Minibinder design against a DUF2017 domain-containing protein from Agrococcus

Target sequence: MKAWRRDGDGAACAMLPEEADMLANLGRQVLGLHRAVIDHRAAADDPVMGRLYPSAYAADEDAAEFRRLASSDIAADRIRTMARMVADLESALPAEGDEADDAELLIAVDAEGADAWLRSLGEVRLVLHVRTGQDRAELTPGVTDEDIAQLRDVVDWLGFAQGTLLEALE

Starting binder sequence: MFFLELFYKLPKEDRKELRELWKELKKIYKEMEEEIDKNPSESSPKKKLILLFLMIIAFGKEVRKRGKKQQ

Folding the sequences together gives this model.
Amino acid sequence: MKAWRRDGDGAACAMLPEEADMLANLGRQVLGLHRAVIDHRAAADDPVMGRLYPSAYAADEDAAEFRRLASSDIAADRIRTMARMVADLESALPAEGDEADDAELLIAVDAEGADAWLRSLGEVRLVLHVRTGQDRAELTPGVTDEDIAQLRDVVDWLGFAQGTLLEALE
Amino acid sequence: MFFLELFYKLPKEDRKELRELWKELKKIYKEMEEEIDKNPSESSPKKKLILLFLMIIAFGKEVRKRGKKQQ
């Protein structure tokens, strides 16, 4: 991708279709984690849940009902936030069945969209970081250290996207 | 190096073939995602994310293999 640049009160960048499609798919899977919280199906022993929802999955207090209600409200907000980034990516992507080419996708966001992207990129980055470090034993046998390094390169790319967006908004 | 940066530096024919591979991997991923959804559990979101990682790894391996042929 090319770095974000300021565009009015928001920002714009250029991505190739493969970058946008990868990020949209990663965003959809993070939505699934938040949906599980809303549906009371979240795995309490998943280290990702303790990182995304530290009060709900790290605390041992008699405020369990309040923590569940607060987590549901937080999860609903995070779903709306991530859904904004996924929608922006999907609107820029070619329609299903259309041939992608080397043409860059132009993505532009207003101030509210930029905030949603910053939060969403941070969440995707956190999830990948946990899954490639603290929780990597859950990856299938035959996944090598080189394979993990490729996923960590995606984490670094997310950091580039997030960092350049933040800089563009200064 | 991020494998999508290497992908952009590959010849046009390699990029075209790798795009077809990405489409095929996405099809396999979707079929496996649907299989997980037949018997949903608390681990279903984690399983789906691991499948997406395996798809990304498989694509990245082929991109790097093509990049080595350019040297």

All structures and effects on binding described here were predicted by computer, and none was measured in the laboratory.

The first mutant, R15K, was predicted to bind about as well as the starting design, which remained the template. Arg15, in the binder's second helix, formed a salt bridge with Asp102 in a target loop, and lysine formed the same bridge. Both side chains are long and positively charged, so the charge probably mattered more than the group that carried it.

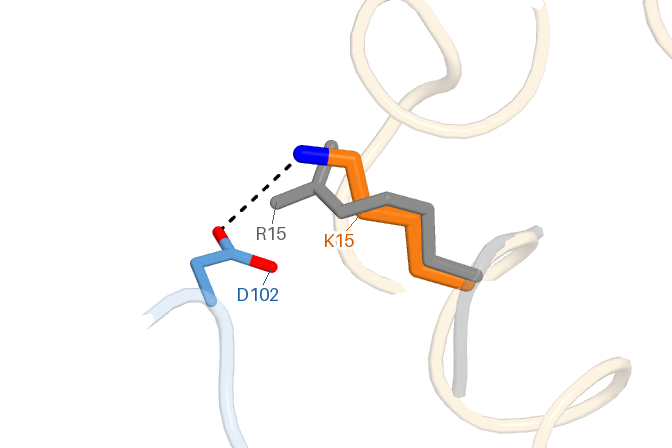
R15K beside target Asp102, with the old side chain in gray, the new one in orange and the target in blue. Dashes in these pictures mark polar contacts in a single prediction; the discussion ignores those that don't recur across predictions.

For G60Q, in the third helix, the predicted effect was neutral. Gly60 had only grazed target Gln150, whereas glutamine lay against that residue and hydrogen-bonded to its backbone. Elsewhere, binder Phe3, Phe7 and Tyr8 picked up contacts with target Met22, Leu16 and Glu104, respectively, but binder Phe2 lost its packing against Met22, Asp153 and Val154. These gains and losses may have offset one another, and the replacement was not kept.

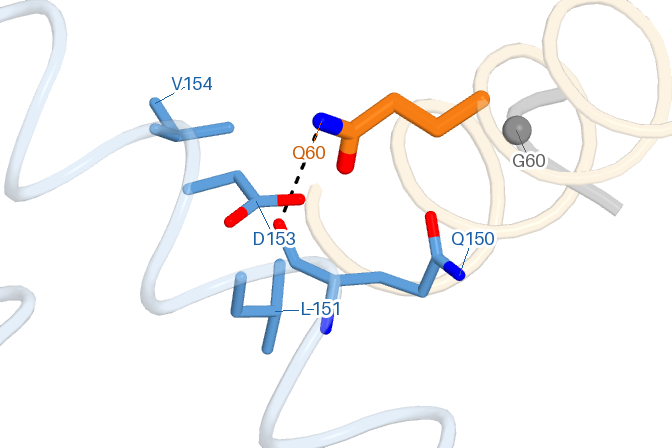
G60Q with target Gln150, Leu151, Asp153 and Val154.

K23N brought neither a predicted gain nor a loss. Lys23, in the second helix, made only marginal contact with target Asp98, and the shorter, neutral asparagine had no lasting partner. Although lysine and aspartate carry opposite charges, this pair had apparently contributed little.

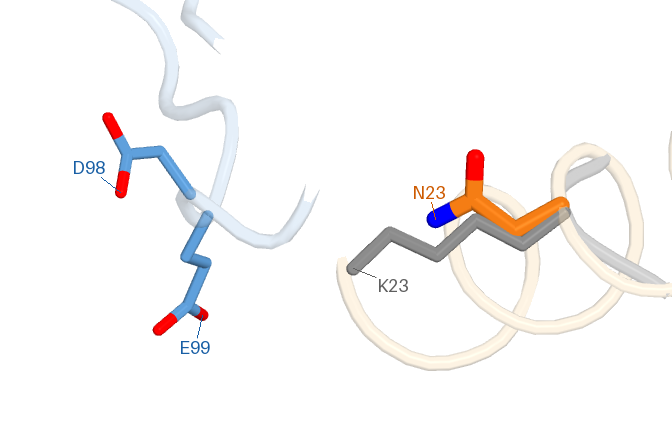
K23N near target Asp98 and Glu99.

Predicted binding was also essentially unchanged by E20N. Neither glutamate nor asparagine at this second-helix position touched the target consistently, so removing the negative charge had no direct interaction to alter. Binder Phe7 shifted from target Glu18 to Leu16, and binder Trp22 gained packing against Glu18 and Asp21, with no evident net benefit.

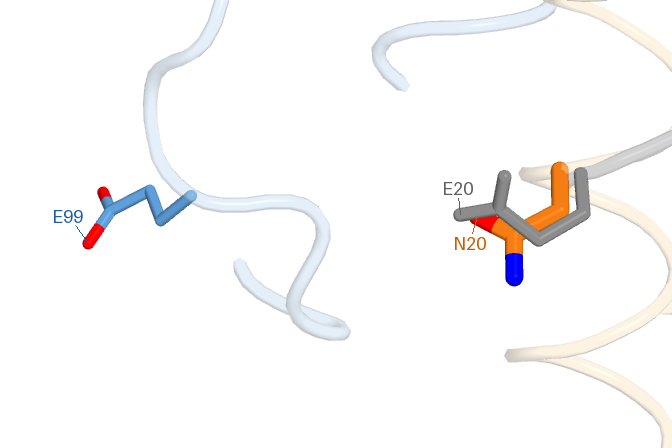
E20N near target Glu99.

The E33S mutant was predicted to bind much like the template. Glu33, farther along the second helix, hydrogen-bonded to target Gln29, and the much shorter serine made no steady contact. The bond seemed dispensable, perhaps because polar groups can bond to water instead, and because binder Tyr29 offered Gln29 another partner.

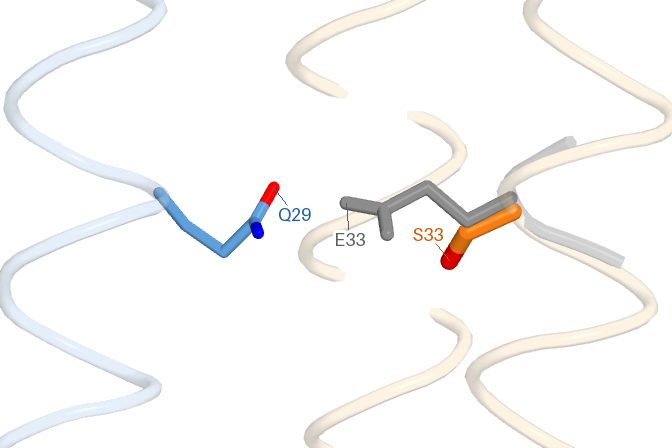
E33S with target Gln29.

R64Y had no appreciable predicted effect. Arg64, in the third helix, rested against target Gln150 and formed a salt bridge with Asp153. Tyrosine preserved the contact with Gln150 but, being uncharged, could not maintain the bridge. The result suggested that the complex depended little on this charge pair.

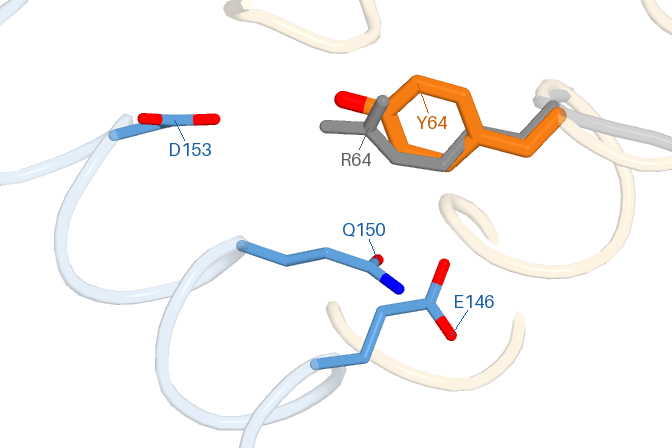
R64Y with target Glu146, Gln150 and Asp153.

With E42D, predicted binding stayed level. Glu42, in the loop between the binder's second and third helices, lay against target Arg41 and Ala43. Aspartate, which carries the same charge on a shorter chain, touched only Ala43. The contact with Arg41 had been packing rather than a salt bridge, which may explain why it was so easily given up.

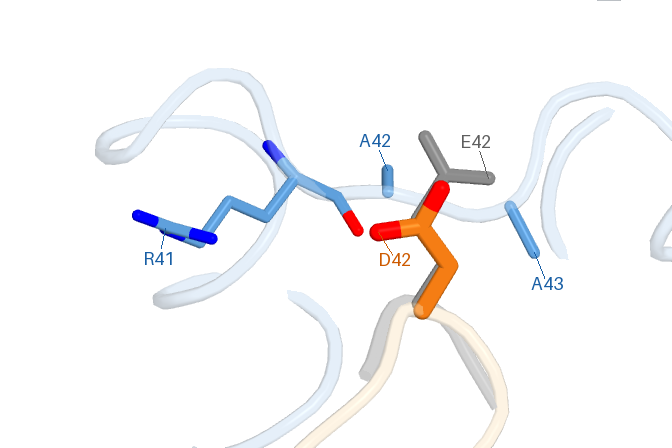
E42D beside target Arg41, Ala42 and Ala43.

K46R was predicted neither to stabilize nor to destabilize the complex. Lys46, early in the third helix, formed salt bridges with target Asp135 and Glu138 and packed against Glu138 and the like-charged Arg131. Arginine reproduced all of this and also touched target Asp46. The mix of attraction and repulsion was thus much the same, and the extra contact apparently counted for little.

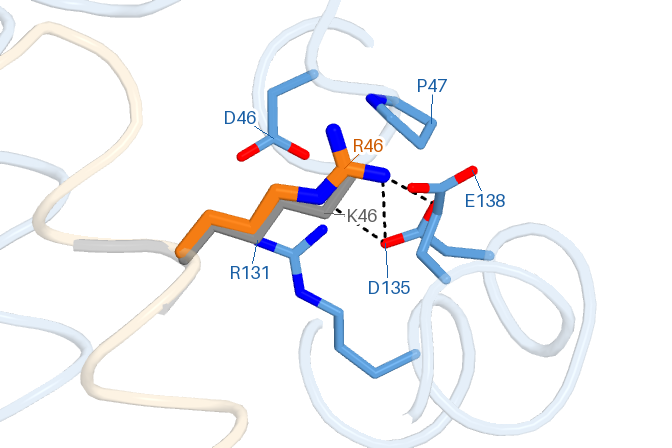
K46R among target Asp46, Pro47, Arg131, Asp135 and Glu138.

R64W returned to position 64 and left predicted binding about where it was. Tryptophan lost the arginine's salt bridge to target Asp153 and only brushed Gln150, so its large ring system found little surface to cover. Since arginine, tyrosine and tryptophan all fared alike, neither the charge nor close packing at this position appeared essential.

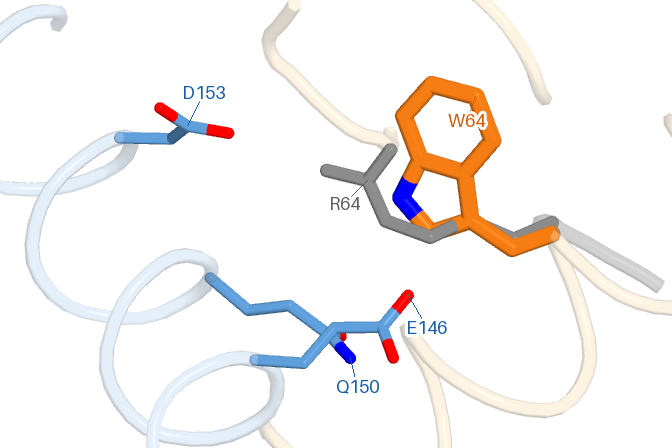
R64W with target Glu146, Gln150 and Asp153.

The charge reversal E42R was neutral in its predicted effect. Like glutamate, arginine lay against target Arg41 and Ala43, and it added hydrogen bonds to the backbone of His40 and Ala42. Those bonds may have been balanced by the cost of immobilizing a flexible side chain near another positive charge. Together with E42D, this suggested that the loop position tolerated different lengths and either charge.

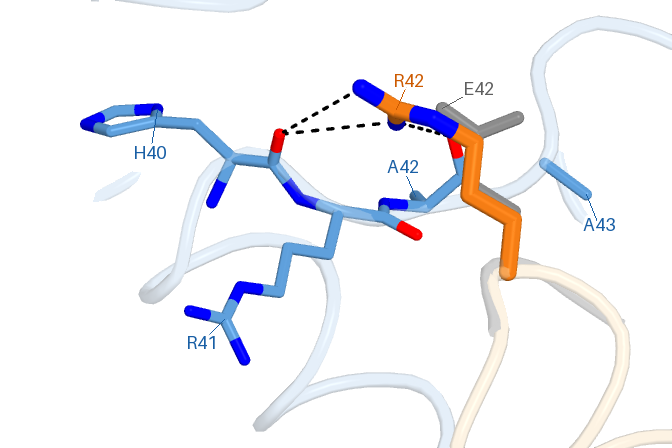
E42R beside target His40, Arg41, Ala42 and Ala43.

R19K was not predicted to improve or impair binding. Arg19, in the second helix, formed salt bridges with target Glu18 and Asp102, packed against Glu18, Ala100 and Asp101, and hydrogen-bonded to the Asp101 backbone. Lysine retained only the backbone bond. Binder Trp22 gained packing against Glu18 and Asp21, while binder Phe7 lost its contact with Glu18. The contacts did not clearly explain why so large a local loss was tolerated.

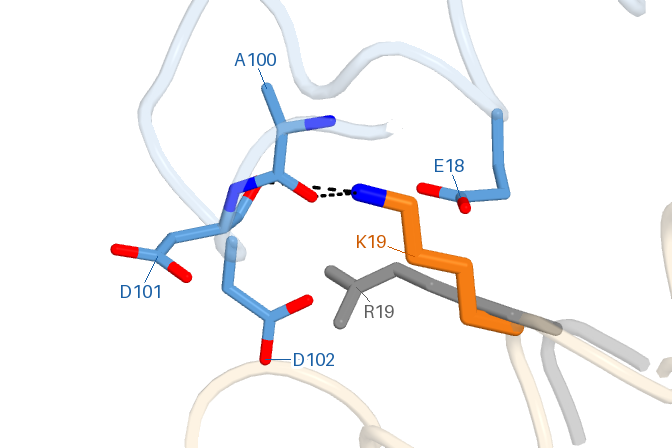
R19K with target Glu18, Ala100, Asp101 and Asp102.

L54I made no real difference to predicted binding. Leu54, in the third helix, was at the fringe of target Val143, and isoleucine made similarly faint contact with Thr140. Exchanging hydrophobic side chains of equal size probably changed little where neither was pressed against the target. The starting design was still the template.

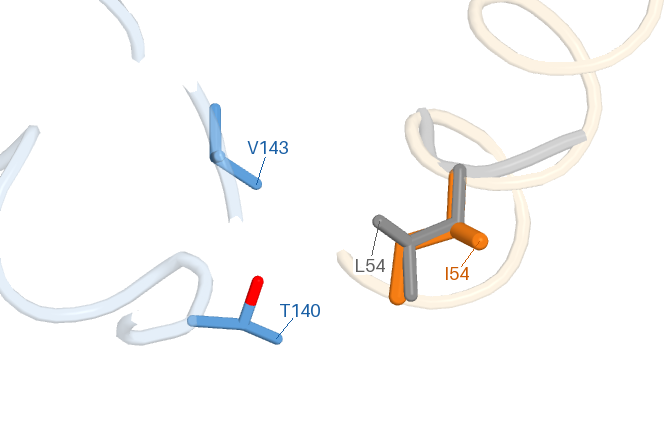
L54I near target Thr140 and Val143.

Y8R, in the first helix, was predicted to improve binding. Tyr8 had packed against target Leu16. Arginine kept that contact and added salt bridges to target Glu19 and Glu104. It plausibly suited this site because its hydrocarbon stem could lie along the leucine while its charged tip engaged acidic groups that tyrosine had left unpaired.

Elsewhere, binder Phe7 moved from target Glu18 to Leu16, binder Trp22 gained packing against Glu18 and Asp21, and binder Lys46 lost its bridge to Asp135 and its packing against Glu138. The same Phe7 and Trp22 shifts had accompanied E20N without a predicted gain, which left the new salt bridges as the likelier cause. The Y8R mutant became the template.

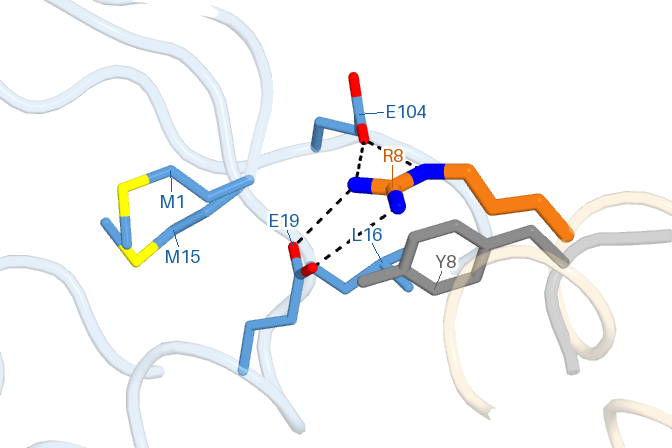
Y8R with target Met1, Met15, Leu16, Glu19 and Glu104.

On this template, K30R produced no clear predicted gain or loss. Lys30, in the second helix, hydrogen-bonded to target Asn25 and sat close to the positively charged Arg28. Arginine lost the hydrogen bond and remained near Arg28, so any repulsion presumably persisted. Binder Arg64 also lost its packing against target Gln150. Neither lost contact seemed important, and lysine was retained.

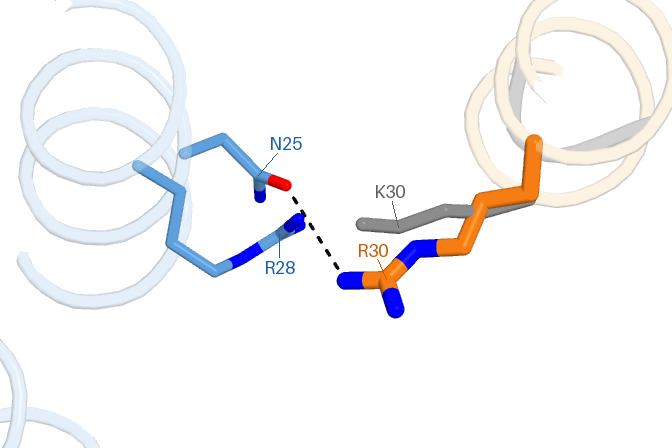
K30R with target Asn25 and Arg28.

The I57L mutant was predicted to bind on a par with the template. At this third-helix position, isoleucine and leucine both packed against target Asp147 and Leu151, suggesting that either branching pattern fitted. Elsewhere, binder Phe7 regained target Glu18 and binder Lys46 regained its bridge to Asp135, while binder Phe2, Leu4 and Trp22 lost packing against Met22, Glu18 and Asp21, respectively. The replacement was not carried forward.

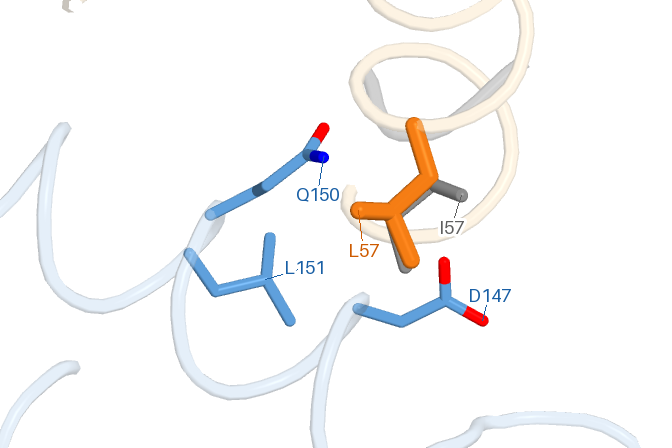
I57L with target Asp147, Gln150 and Leu151.

For L4F, the predicted effect was positive. In the template, Leu4 of the first helix packed against target Leu16, Glu18 and Glu19. Phenylalanine kept these contacts and extended to Met22. Its larger, flat ring probably covered this patch more fully, and methionine's flexible, sulfur-containing side chain is a good partner for an aromatic ring. The predicted gain came even though binder Phe2 lost contact with Met22 and binder Arg64 with Gln150. L4F joined Y8R in the template.

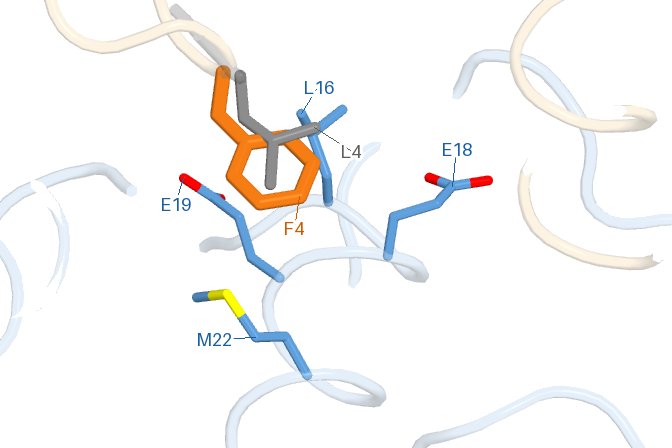
L4F with target Leu16, Glu18, Glu19 and Met22.

K12R left predicted binding much as it was. Lys12, in the second helix, was only fleetingly in touch with target Asp102, and arginine made no sustained contact. Both probably pointed mostly into solvent, where one positive side chain serves about as well as another. The replacement was not kept.

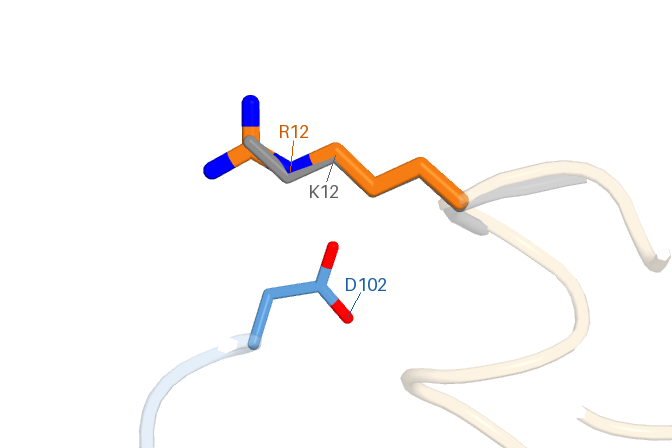
K12R near target Asp102.

The best design overall carried L4F + Y8R. It was predicted to bind far better than the starting design, and its interface was modelled with confidence.

Final binder sequence: MFFFELFRKLPKEDRKELRELWKELKKIYKEMEEEIDKNPSESSPKKKLILLFLMIIAFGKEVRKRGKKQQ

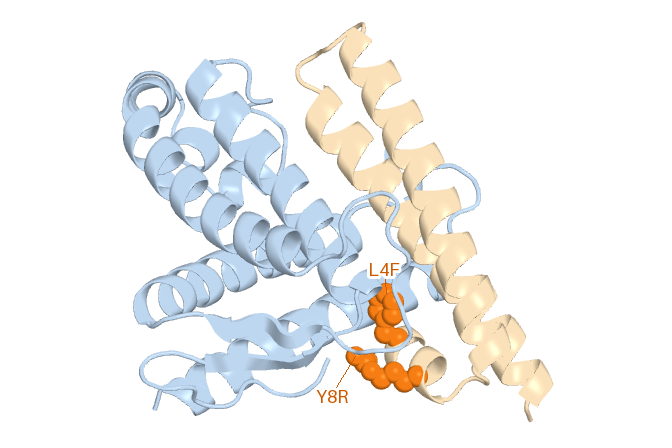
The final complex, with the target in pale blue, the binder in pale orange and the side chains changed by L4F + Y8R as orange spheres.

Taken together, the predictions favored a first helix matched to the partly hydrophobic, partly acidic surface around target Leu16. At binder position 4, they favored an aromatic side chain large enough to span Leu16 and Met22. At position 8, they favored a long, positive side chain that could pack against Leu16 and pair with Glu19 and Glu104. Leucine and tyrosine, respectively, were the choices to avoid there, since both were predicted to bind worse.

Much of the remaining interface was hydrophobic. Binder Phe2 lay against target Val154 and Trp157, Phe7 against Leu16, and Trp22 against Met22. Along the third helix, binder Pro45, Leu49, Ile50, Leu52, Phe53, Ile56 and Ile57 covered a surface that included target Met22, Leu26, Leu33, Leu128, Leu139 and Leu151. The models supported keeping nonpolar side chains at these positions, although only position 57 was varied, and it accepted leucine. Around them, binder Arg15 and Arg19 paired with target Asp102, Lys26 with Asp21, Lys46 with Glu138, Lys61 with Asp147 and Arg64 with Asp153. Positive side chains suited this acidic surface, with lysine and arginine interchangeable at positions 15, 19 and 46.

No mutant was predicted to impair binding clearly, so the other cautions concerned unproductive changes. The predictions gave no reason to alter the marginal positions 12, 20, 23 and 54, to put an aromatic ring at position 64, or to add hydrogen bonds at positions 42 and 60. They favored replacements that kept a residue's existing packing and extended it to a complementary hydrophobic or charged partner on the target.